# Designing an antibody against mouse cytochrome c oxidase subunit 5A

The target is mouse mitochondrial cytochrome c oxidase subunit 5A: SHGSHETDEEFDARWVTYFNKPDIDAWELRKGMNTLVGYDLVPEPKIIDAALRACRRLNDFASAVRILEVVKDKAGPHKEIYPYVIQELRPTLNELGISTPEELGLDKV

The starting antibody Fv, numbered sequentially along each chain, is: VH: QVQLVQSGAEVKKPGASVKVSCKGSGYTSTIYYDHWVRQAPGQRLEWIGEILNKNGITKYNQKFKGRVTLTVDISASTAYMELSSLRSEDTAVYYCARSSLFRSFTIWGQGTLVTVSS VL: DVVMTQSPLSLPVTPGEPASISCRSSQSLQNSYGTNLLNWYLQKPGQSPQLLIYGASNRASGVPDRFSGSGSGTDFTLKISRVEAEDVGVYYCMQRMELPFTFGQGTKVEIK

Computed backbone of the complex, before any changes:
Amino acid sequence: SHGSHETDEEFDARWVTYFNKPDIDAWELRKGMNTLVGYDLVPEPKIIDAALRACRRLNDFASAVRILEVVKDKAGPHKEIYPYVIQELRPTLNELGISTPEELGLDKV
Amino acid sequence: QVQLVQSGAEVKKPGASVKVSCKGSGYTSTIYYDHWVRQAPGQRLEWIGEILNKNGITKYNQKFKGRVTLTVDISASTAYMELSSLRSEDTAVYYCARSSLFRSFTIWGQGTLVTVSS
Amino acid sequence: DVVMTQSPLSLPVTPGEPASISCRSSQSLQNSYGTNLLNWYLQKPGQSPQLLIYGASNRASGVPDRFSGSGSGTDFTLKISRVEAEDVGVYYCMQRMELPFTFGQGTKVEIK
């Protein structure tokens, strides 16, 4: 960035707005996800929530599963983060009918 | 305006224990890790361990296992590090640092000098 | 434990000139999605460390754009495009790929 002074709250709001764009298309969804992957951060649950809702609007189940796998990987050695994120997102996952990678058997190498 | 304020400097004899506190303020996240890191004079930073505030799960650098205990008091937003069986090599500045589950951003306390004199 | 090795350990610089610090890890810090779990910290004289760069290349909030990080896998670089007097201190890289988290030896940057 150009000496940017973006707070954590501003960062979160920007990304929630990005994914909440009503007419977001598949390319924008994937571009947003790829950009977030480039940051060495587990996204706040509200950002993940917005991204999952965008996946639902686009009927893009594969992207929804990918988002959850990225969260798992970005936790690094902190294996407890992913279960916590799933717990926070469970109402959303149920509402949207999204299965976790574990529920699909994708957690095996 | 998140701040971590640590307890004051301590002087201890070999074989004693020390307990350093780290109190947070202005922090709105409900879930975070408190890390402990030390720096002996002229030496690199050394990670001691971490504790997740929500459920008290700890992970320790194996070098300190058996001598270090990390605890939290969630209601007081205070983390504690207790190091037992002190040796002169434990003379160092001890830092706490706090990270949210979701950010690499780390807020550091001011440090607590622990001197172990023989 | 992952061993982190910095060079140089001492870096005298003239104000306004660039500086470059190298960090090498004993094993890859790149996760399965290509993210490098490597942070840079600055410890100014008499102060606690502060985060400069996370994920090898992302500037932390409030860090001037003269600081940049690069590299992947086992080889990483921190660059300061134009060193200022306030940049003096000891720079550390830290890996967070595996526990225990480990730091490099530090690079002391000072004005000559």

All structures and binding changes here are predicted by computation, not measured.

## The light-chain loops and their heavy-chain partners

What happens when heavy Thr30Pro and Leu52Phe join light Ser32Ile and Thr35Ile? This mutant is expected to be a much stronger binder and becomes the parent sequence. Heavy Phe52 lies against target Glu80 and Ile81, while heavy Pro30 grazes target Tyr84. The light-chain isoleucines give up hydrogen bonds but rest against target Asp73 and Asp40. Added nonpolar contact may help, though the antibody also shifts and no single replacement can take the credit.

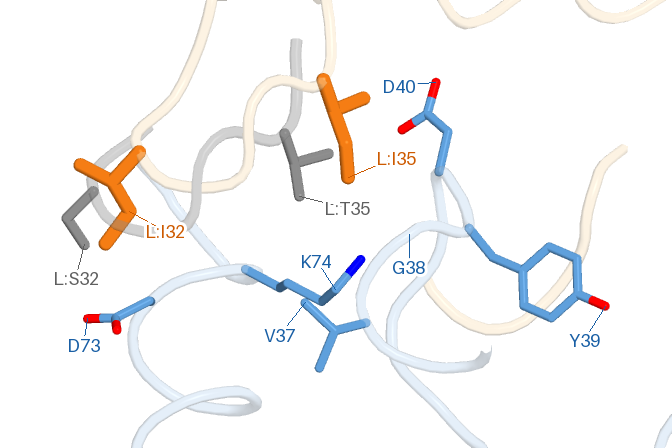
Light Thr35Ile and Ser32Ile, with old side chains gray and new ones orange, appear beside target Val37, Asp40 and Asp73 in blue. Each close-up shows one of several predicted models, with close polar atoms joined by dashes; the text follows the consensus of the predictions, so the two can differ.

How does light Leu99Tyr fare? It is expected to be a much weaker binder, so leucine stays. Tyrosine keeps the contact with target Pro77 and adds a hydrogen bond to target His78. However, heavy Lys59 loses its salt bridge to target Glu80, suggesting that the larger ring unsettles its neighbours.

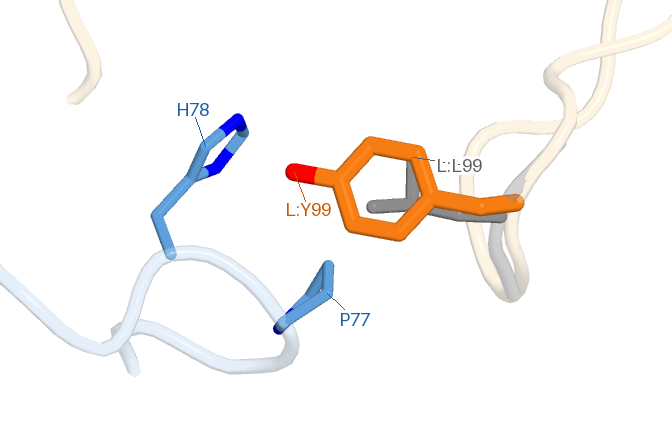
Light Leu99Tyr is shown with target Pro77 and His78.

What about heavy Leu101Gly and Phe102Gly with light Ile32Ser and Tyr33Phe? A much weaker binder is expected, and the parent sequence stands. The glycines strip CDR-H3 of side chains that cover a largely hydrophobic target surface, including Val42, Pro45, Ile81 and Tyr84. The light replacements remove a contact and a hydrogen bond at target Asp73. Either set of losses could matter.

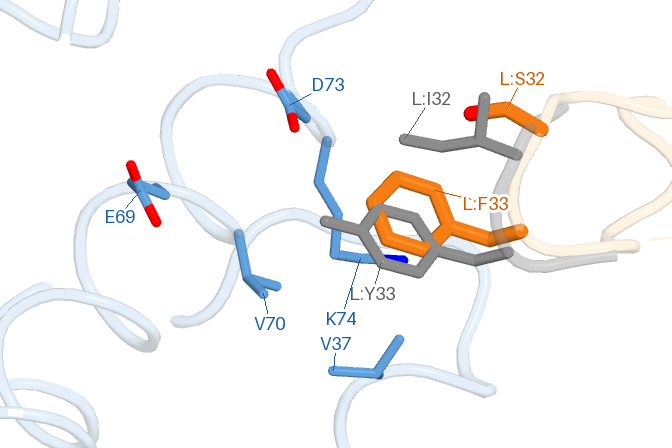
Light Tyr33Phe and Ile32Ser appear with target Val37, Val70, Asp73 and Lys74.

Suppose heavy Leu101Gly and light Ile32Ser and Tyr33Phe come with heavy Phe105Ile instead? This mutant is expected to be a weaker binder and is also dropped. The same interactions with target Asp73 disappear, as does a faint contact between heavy position 105 and target Asp8. Heavy Phe102 survives and gains a backbone hydrogen bond to target Val42, which may explain the milder decline.

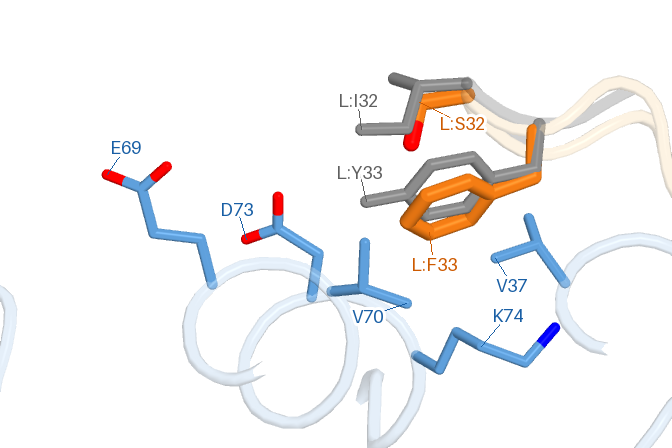
Target Val37, Glu69, Val70 and Asp73 are drawn around light Tyr33Phe and Ile32Ser.

## Heavy CDR-H3 and the surrounding loops

What does heavy Leu101Ala do alone? The result is expected to be a stronger binder, and it becomes the parent sequence. Leucine touches target Val42, His78 and Ile81, whereas alanine keeps only Ile81. The backbone hydrogen bond to target Val42 passes to heavy Phe102, and heavy Arg103 reaches target Leu41. The loop may settle more comfortably, though the contacts offer no clear explanation.

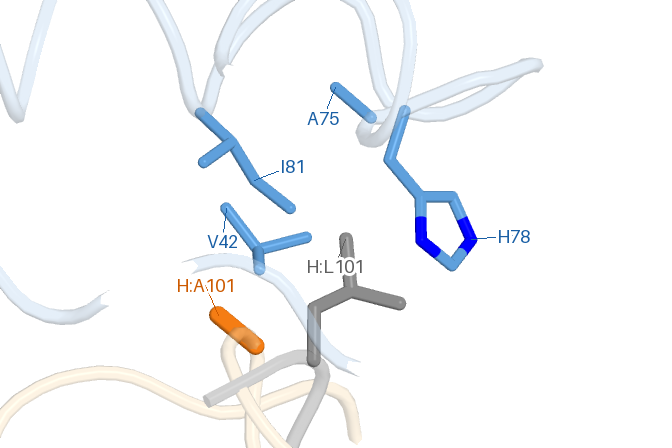
Heavy Leu101Ala is shown among target Val42, Ala75, His78 and Ile81.

Where do heavy Ser29Arg, Asp34Ile, Ser100Arg and Phe102Gly lead? They give what is expected to be a much weaker binder, and none is kept. In a shifted pose, both new arginines pair with the target's acidic patch of Asp8, Glu9, Asp12 and Glu44, while heavy Arg103 loses salt bridges there. The arginines may be competing. Heavy Gly102 also surrenders the ring's hydrophobic contacts, and heavy position 34 stays off the target.

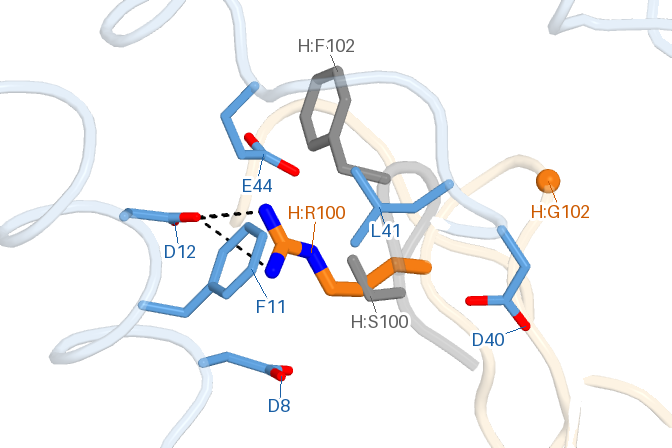
Heavy Phe102Gly and Ser100Arg appear near target Asp8, Asp12, Leu41 and Glu44, with the old binder overlaid on the new pose.

How about heavy Phe52Asn, Ile57Tyr and Arg103His with light Asn58Leu? This combination is expected to be a much weaker binder and is set aside. Heavy His103 hydrogen-bonds to target Asp12 but, being mostly uncharged, does not reproduce arginine's salt bridges, a plausible cost. Heavy Asn52 gains a hydrogen bond to target Glu80 and light Leu58 meets target Tyr39, while heavy Tyr57 finds no lasting partner.

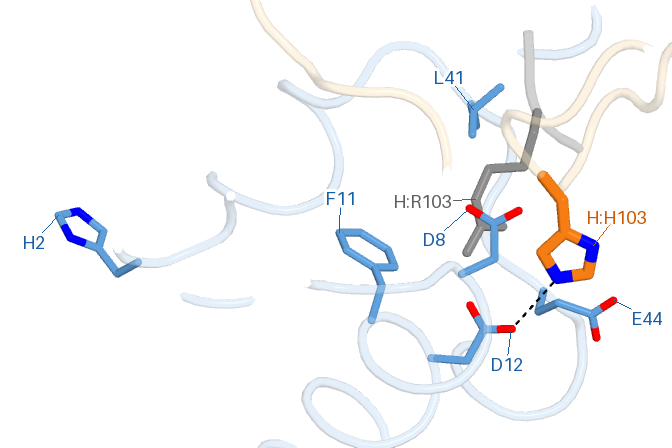
Heavy Arg103His is drawn with target Asp8, Asp12, Leu41 and Glu44.

And heavy Ser100Arg by itself? A weaker binder is expected, so the parent sequence is unchanged. Where serine has no stable contact, arginine forms salt bridges to target Asp8 and Glu44. But heavy Arg103 loses its own bridge to that glutamate, and heavy Tyr33 and Ala101 leave target Ile81. With heavy Arg103 present, another arginine seems to compete for the same partners.

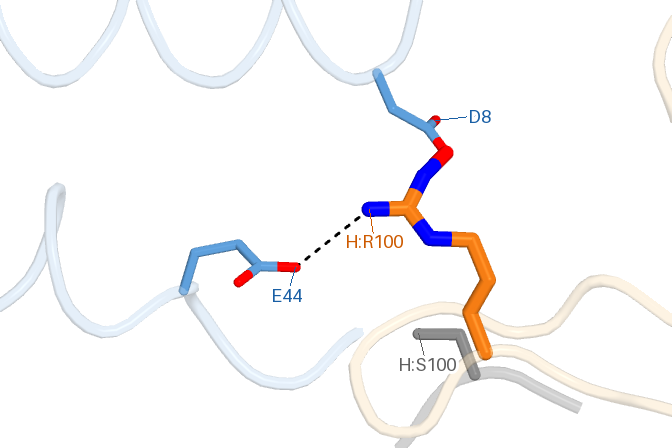
Heavy Ser100Arg appears beside target Asp8 and Glu44.

What follows from heavy Tyr33Leu, Glu50Ser and Phe102Arg plus light Gly55Arg? The mutant is expected to be a much weaker binder and is discarded. Heavy positions 33 and 50 lose their hydrogen bonds to target Glu80 and His78, respectively. The antibody moves, and heavy Arg102 pairs with target Asp8, away from the hydrophobic surface. Light Arg55 gains a salt bridge to target Asp40, apparently too little compensation.

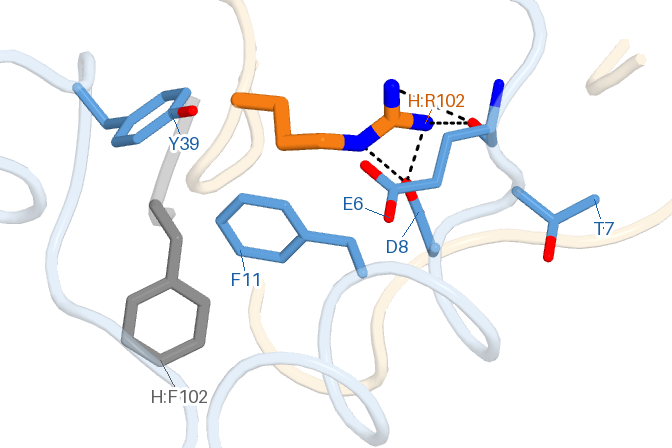
Heavy Phe102Arg is shown near target Glu6, Asp8 and Phe11, with the old binder superimposed on the new pose.

What if heavy Lys54Arg, Ala101Gly and Arg103Ser accompany light Tyr33Phe? Again a much weaker binder is expected, and nothing carries forward. The mutant cannot be placed reliably on the target, so its contacts are unknown. It lacks both the arginine serving the acidic patch and the hydroxyl available to target Asp73, which may contribute.

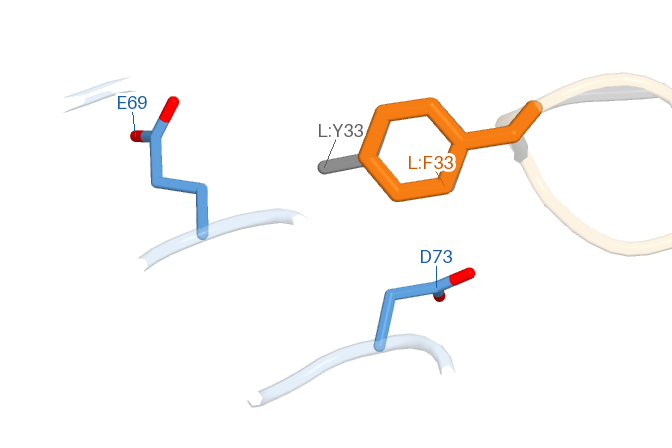
Light Tyr33Phe appears with target Glu69 and Asp73, with the old binder laid over the new pose.

How does heavy Ile57Arg, in CDR-H2, turn out? It is expected to be a much weaker binder, so isoleucine remains. Arginine turns a glancing contact with target Glu80 into a salt bridge, but heavy Lys59 loses its bridge to the same residue. The charge pair is thus exchanged rather than added, although that hardly explains so large a decline.

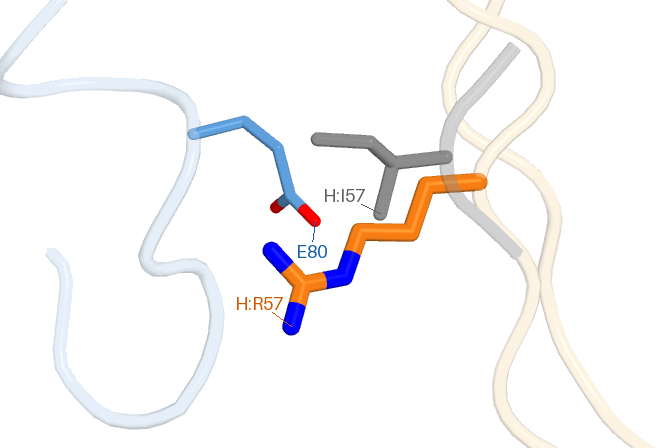
Heavy Ile57Arg is drawn beside target Glu80.

What comes of combining heavy Ile31Leu, Ser100Arg, Phe102Gly and Arg103Ser? This mutant is expected to be a slightly stronger binder and becomes the parent sequence. In an altered pose, heavy Arg100 takes over the salt bridges to target Asp8, Asp12 and Glu44, while heavy Ser103 hydrogen-bonds to the backbone of target Asp40. Heavy Leu31 covers target Glu44, Pro45 and Tyr84, surface vacated by heavy Phe102. The replacements appear to compensate for one another, handing the same jobs to different positions.

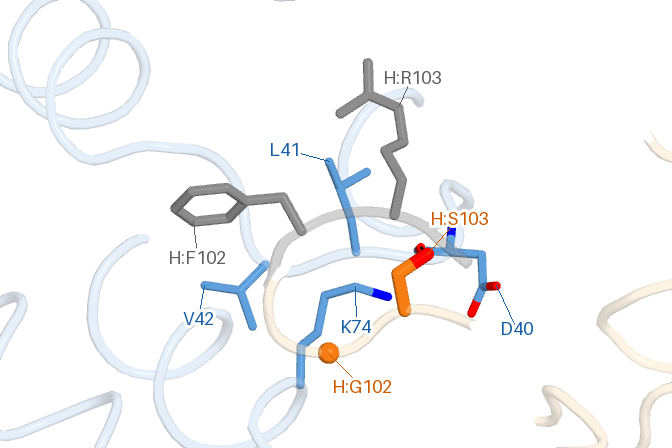
Heavy Phe102Gly and Arg103Ser appear with target Asp40, Leu41, Val42 and Lys74, with the old binder overlaid on the new pose.

## Light CDR-L3 and the heavy-chain loops

Does light Phe101Gln change anything? It is expected to be about as strong a binder, and the parent sequence is retained. Phenylalanine only skims target Pro77 and His78, and glutamine still brushes the histidine, so this side chain probably contributes little.

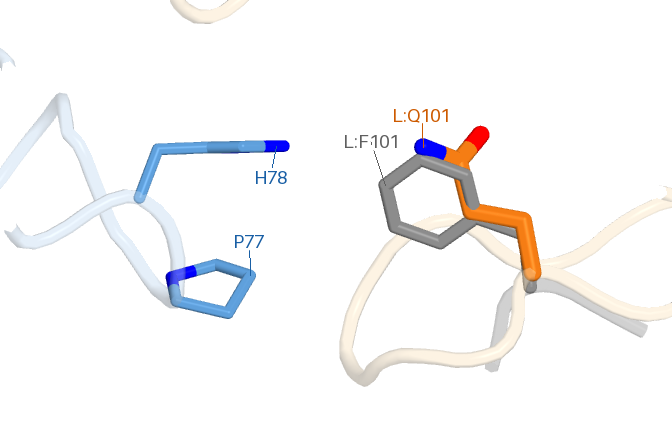
Light Phe101Gln is shown next to target Pro77 and His78.

What is the effect of heavy Leu31Ile, Thr58Ala, Gly102Leu and Ser103Arg? A much weaker binder is expected, and the set is dropped. Heavy Leu102 gains contacts around target Val42 and Ile81, but heavy Ile31 lets go of target Glu44 and Pro45. Heavy Arg103 returns to the acidic patch, possibly competing with heavy Arg100 again. Heavy position 58 has no regular target partner either way.

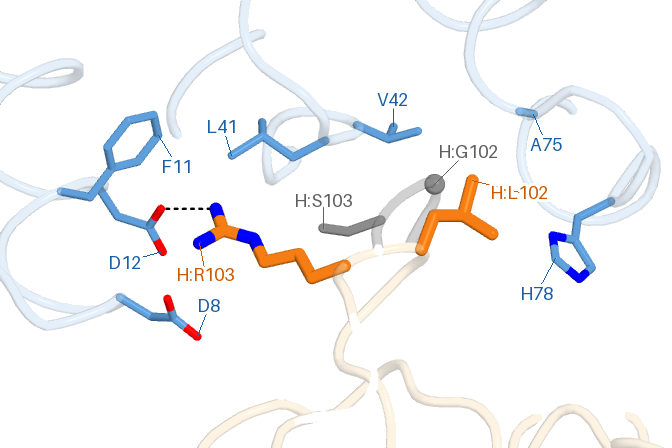
Heavy Gly102Leu and Ser103Arg are drawn with target Asp8, Asp12, Val42 and His78.

What happens with heavy Ala101Met? The mutant is expected to be a comparable binder, and alanine stays. Methionine keeps the backbone hydrogen bond to target Val42 and the contact with target Ile81, and also leans against that valine. Heavy Leu31 loses its hydrogen bond to target Glu44, so gains and losses may cancel.

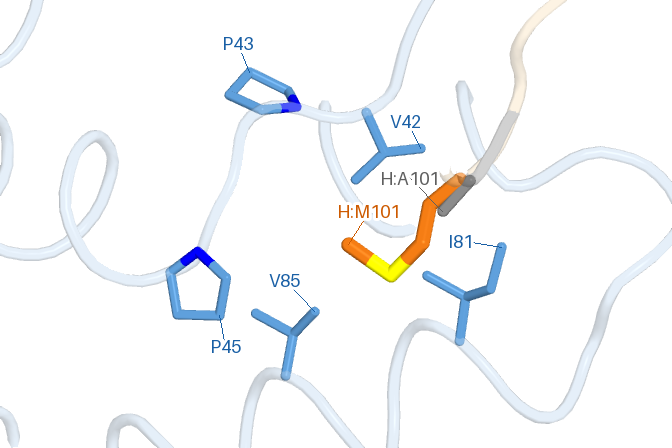
Heavy Ala101Met appears among target Val42, Pro45, Ile81 and Val85.

How do heavy Tyr27Ser, Glu50His, Arg100His and Ala101Leu perform together? Their mutant is expected to be a much weaker binder and is not adopted. Its placement is too uncertain for contacts to be read. Losing the arginine at the acidic patch is a plausible cause, but heavy Tyr27 and Glu50 also touch the target in the parent sequence.

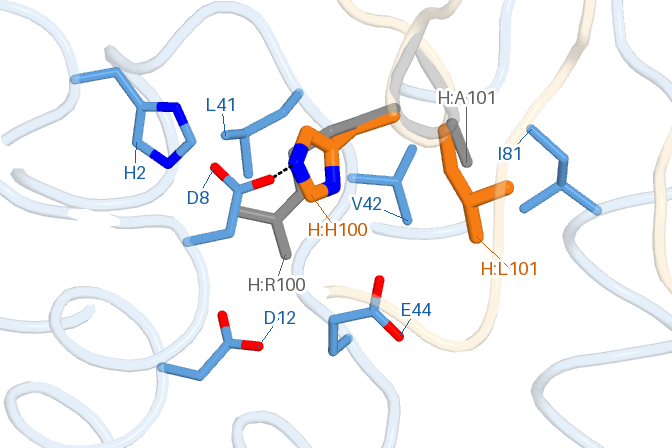
Heavy Arg100His and Ala101Leu are shown near target Asp8, Asp12, Val42 and Glu44, with the old binder superimposed on the new pose.

## The whole interface

The best design carries heavy Thr30Pro, Ile31Leu, Leu52Phe, Ser100Arg, Leu101Ala, Phe102Gly and Arg103Ser, with light Ser32Ile and Thr35Ile. It is expected to be a much stronger binder than the starting antibody.

Its sequence is: VH: QVQLVQSGAEVKKPGASVKVSCKGSGYTSPLYYDHWVRQAPGQRLEWIGEIFNKNGITKYNQKFKGRVTLTVDISASTAYMELSSLRSEDTAVYYCARSRAGSSFTIWGQGTLVTVSS VL: DVVMTQSPLSLPVTPGEPASISCRSSQSLQNIYGINLLNWYLQKPGQSPQLLIYGASNRASGVPDRFSGSGSGTDFTLKISRVEAEDVGVYYCMQRMELPFTFGQGTKVEIK

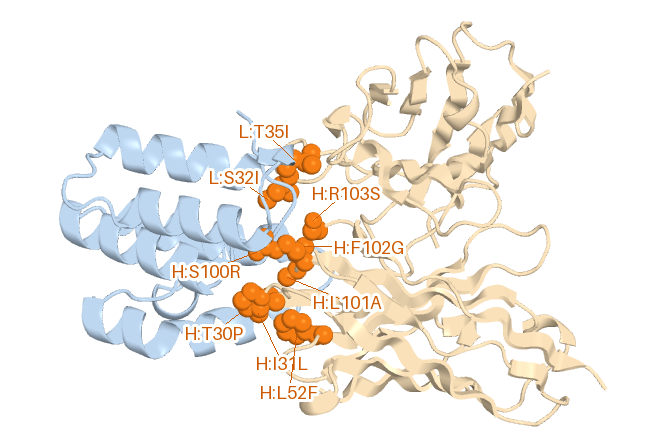
The final complex shows the target in pale blue and the binder in pale orange, with side chains that differ from the start as orange spheres.

What, then, does this target want? The predictions favor a single CDR-H3 arginine, at heavy 100 or 103, facing target Asp8, Asp12 and Glu44. They favor hydrophobic cover over target Pro45 and Tyr84, from heavy Phe102 or, in the rearranged interface, heavy Leu31. At heavy 101, beside target Val42 and Ile81, alanine is preferred to leucine, and methionine is tolerated in the final setting.

The favored designs also keep heavy Tyr33, Glu50, Phe52 and Lys59 around target His78 and Glu80, and light Ile32 and Tyr33 at target Asp73, although none is tested alone. The predictions discourage crowding arginines onto the acidic patch, leaving it without one, or uncovering the hydrophobic surface. They also discourage light Tyr99 and heavy Arg57, whose new polar contacts come at the expense of an existing salt bridge.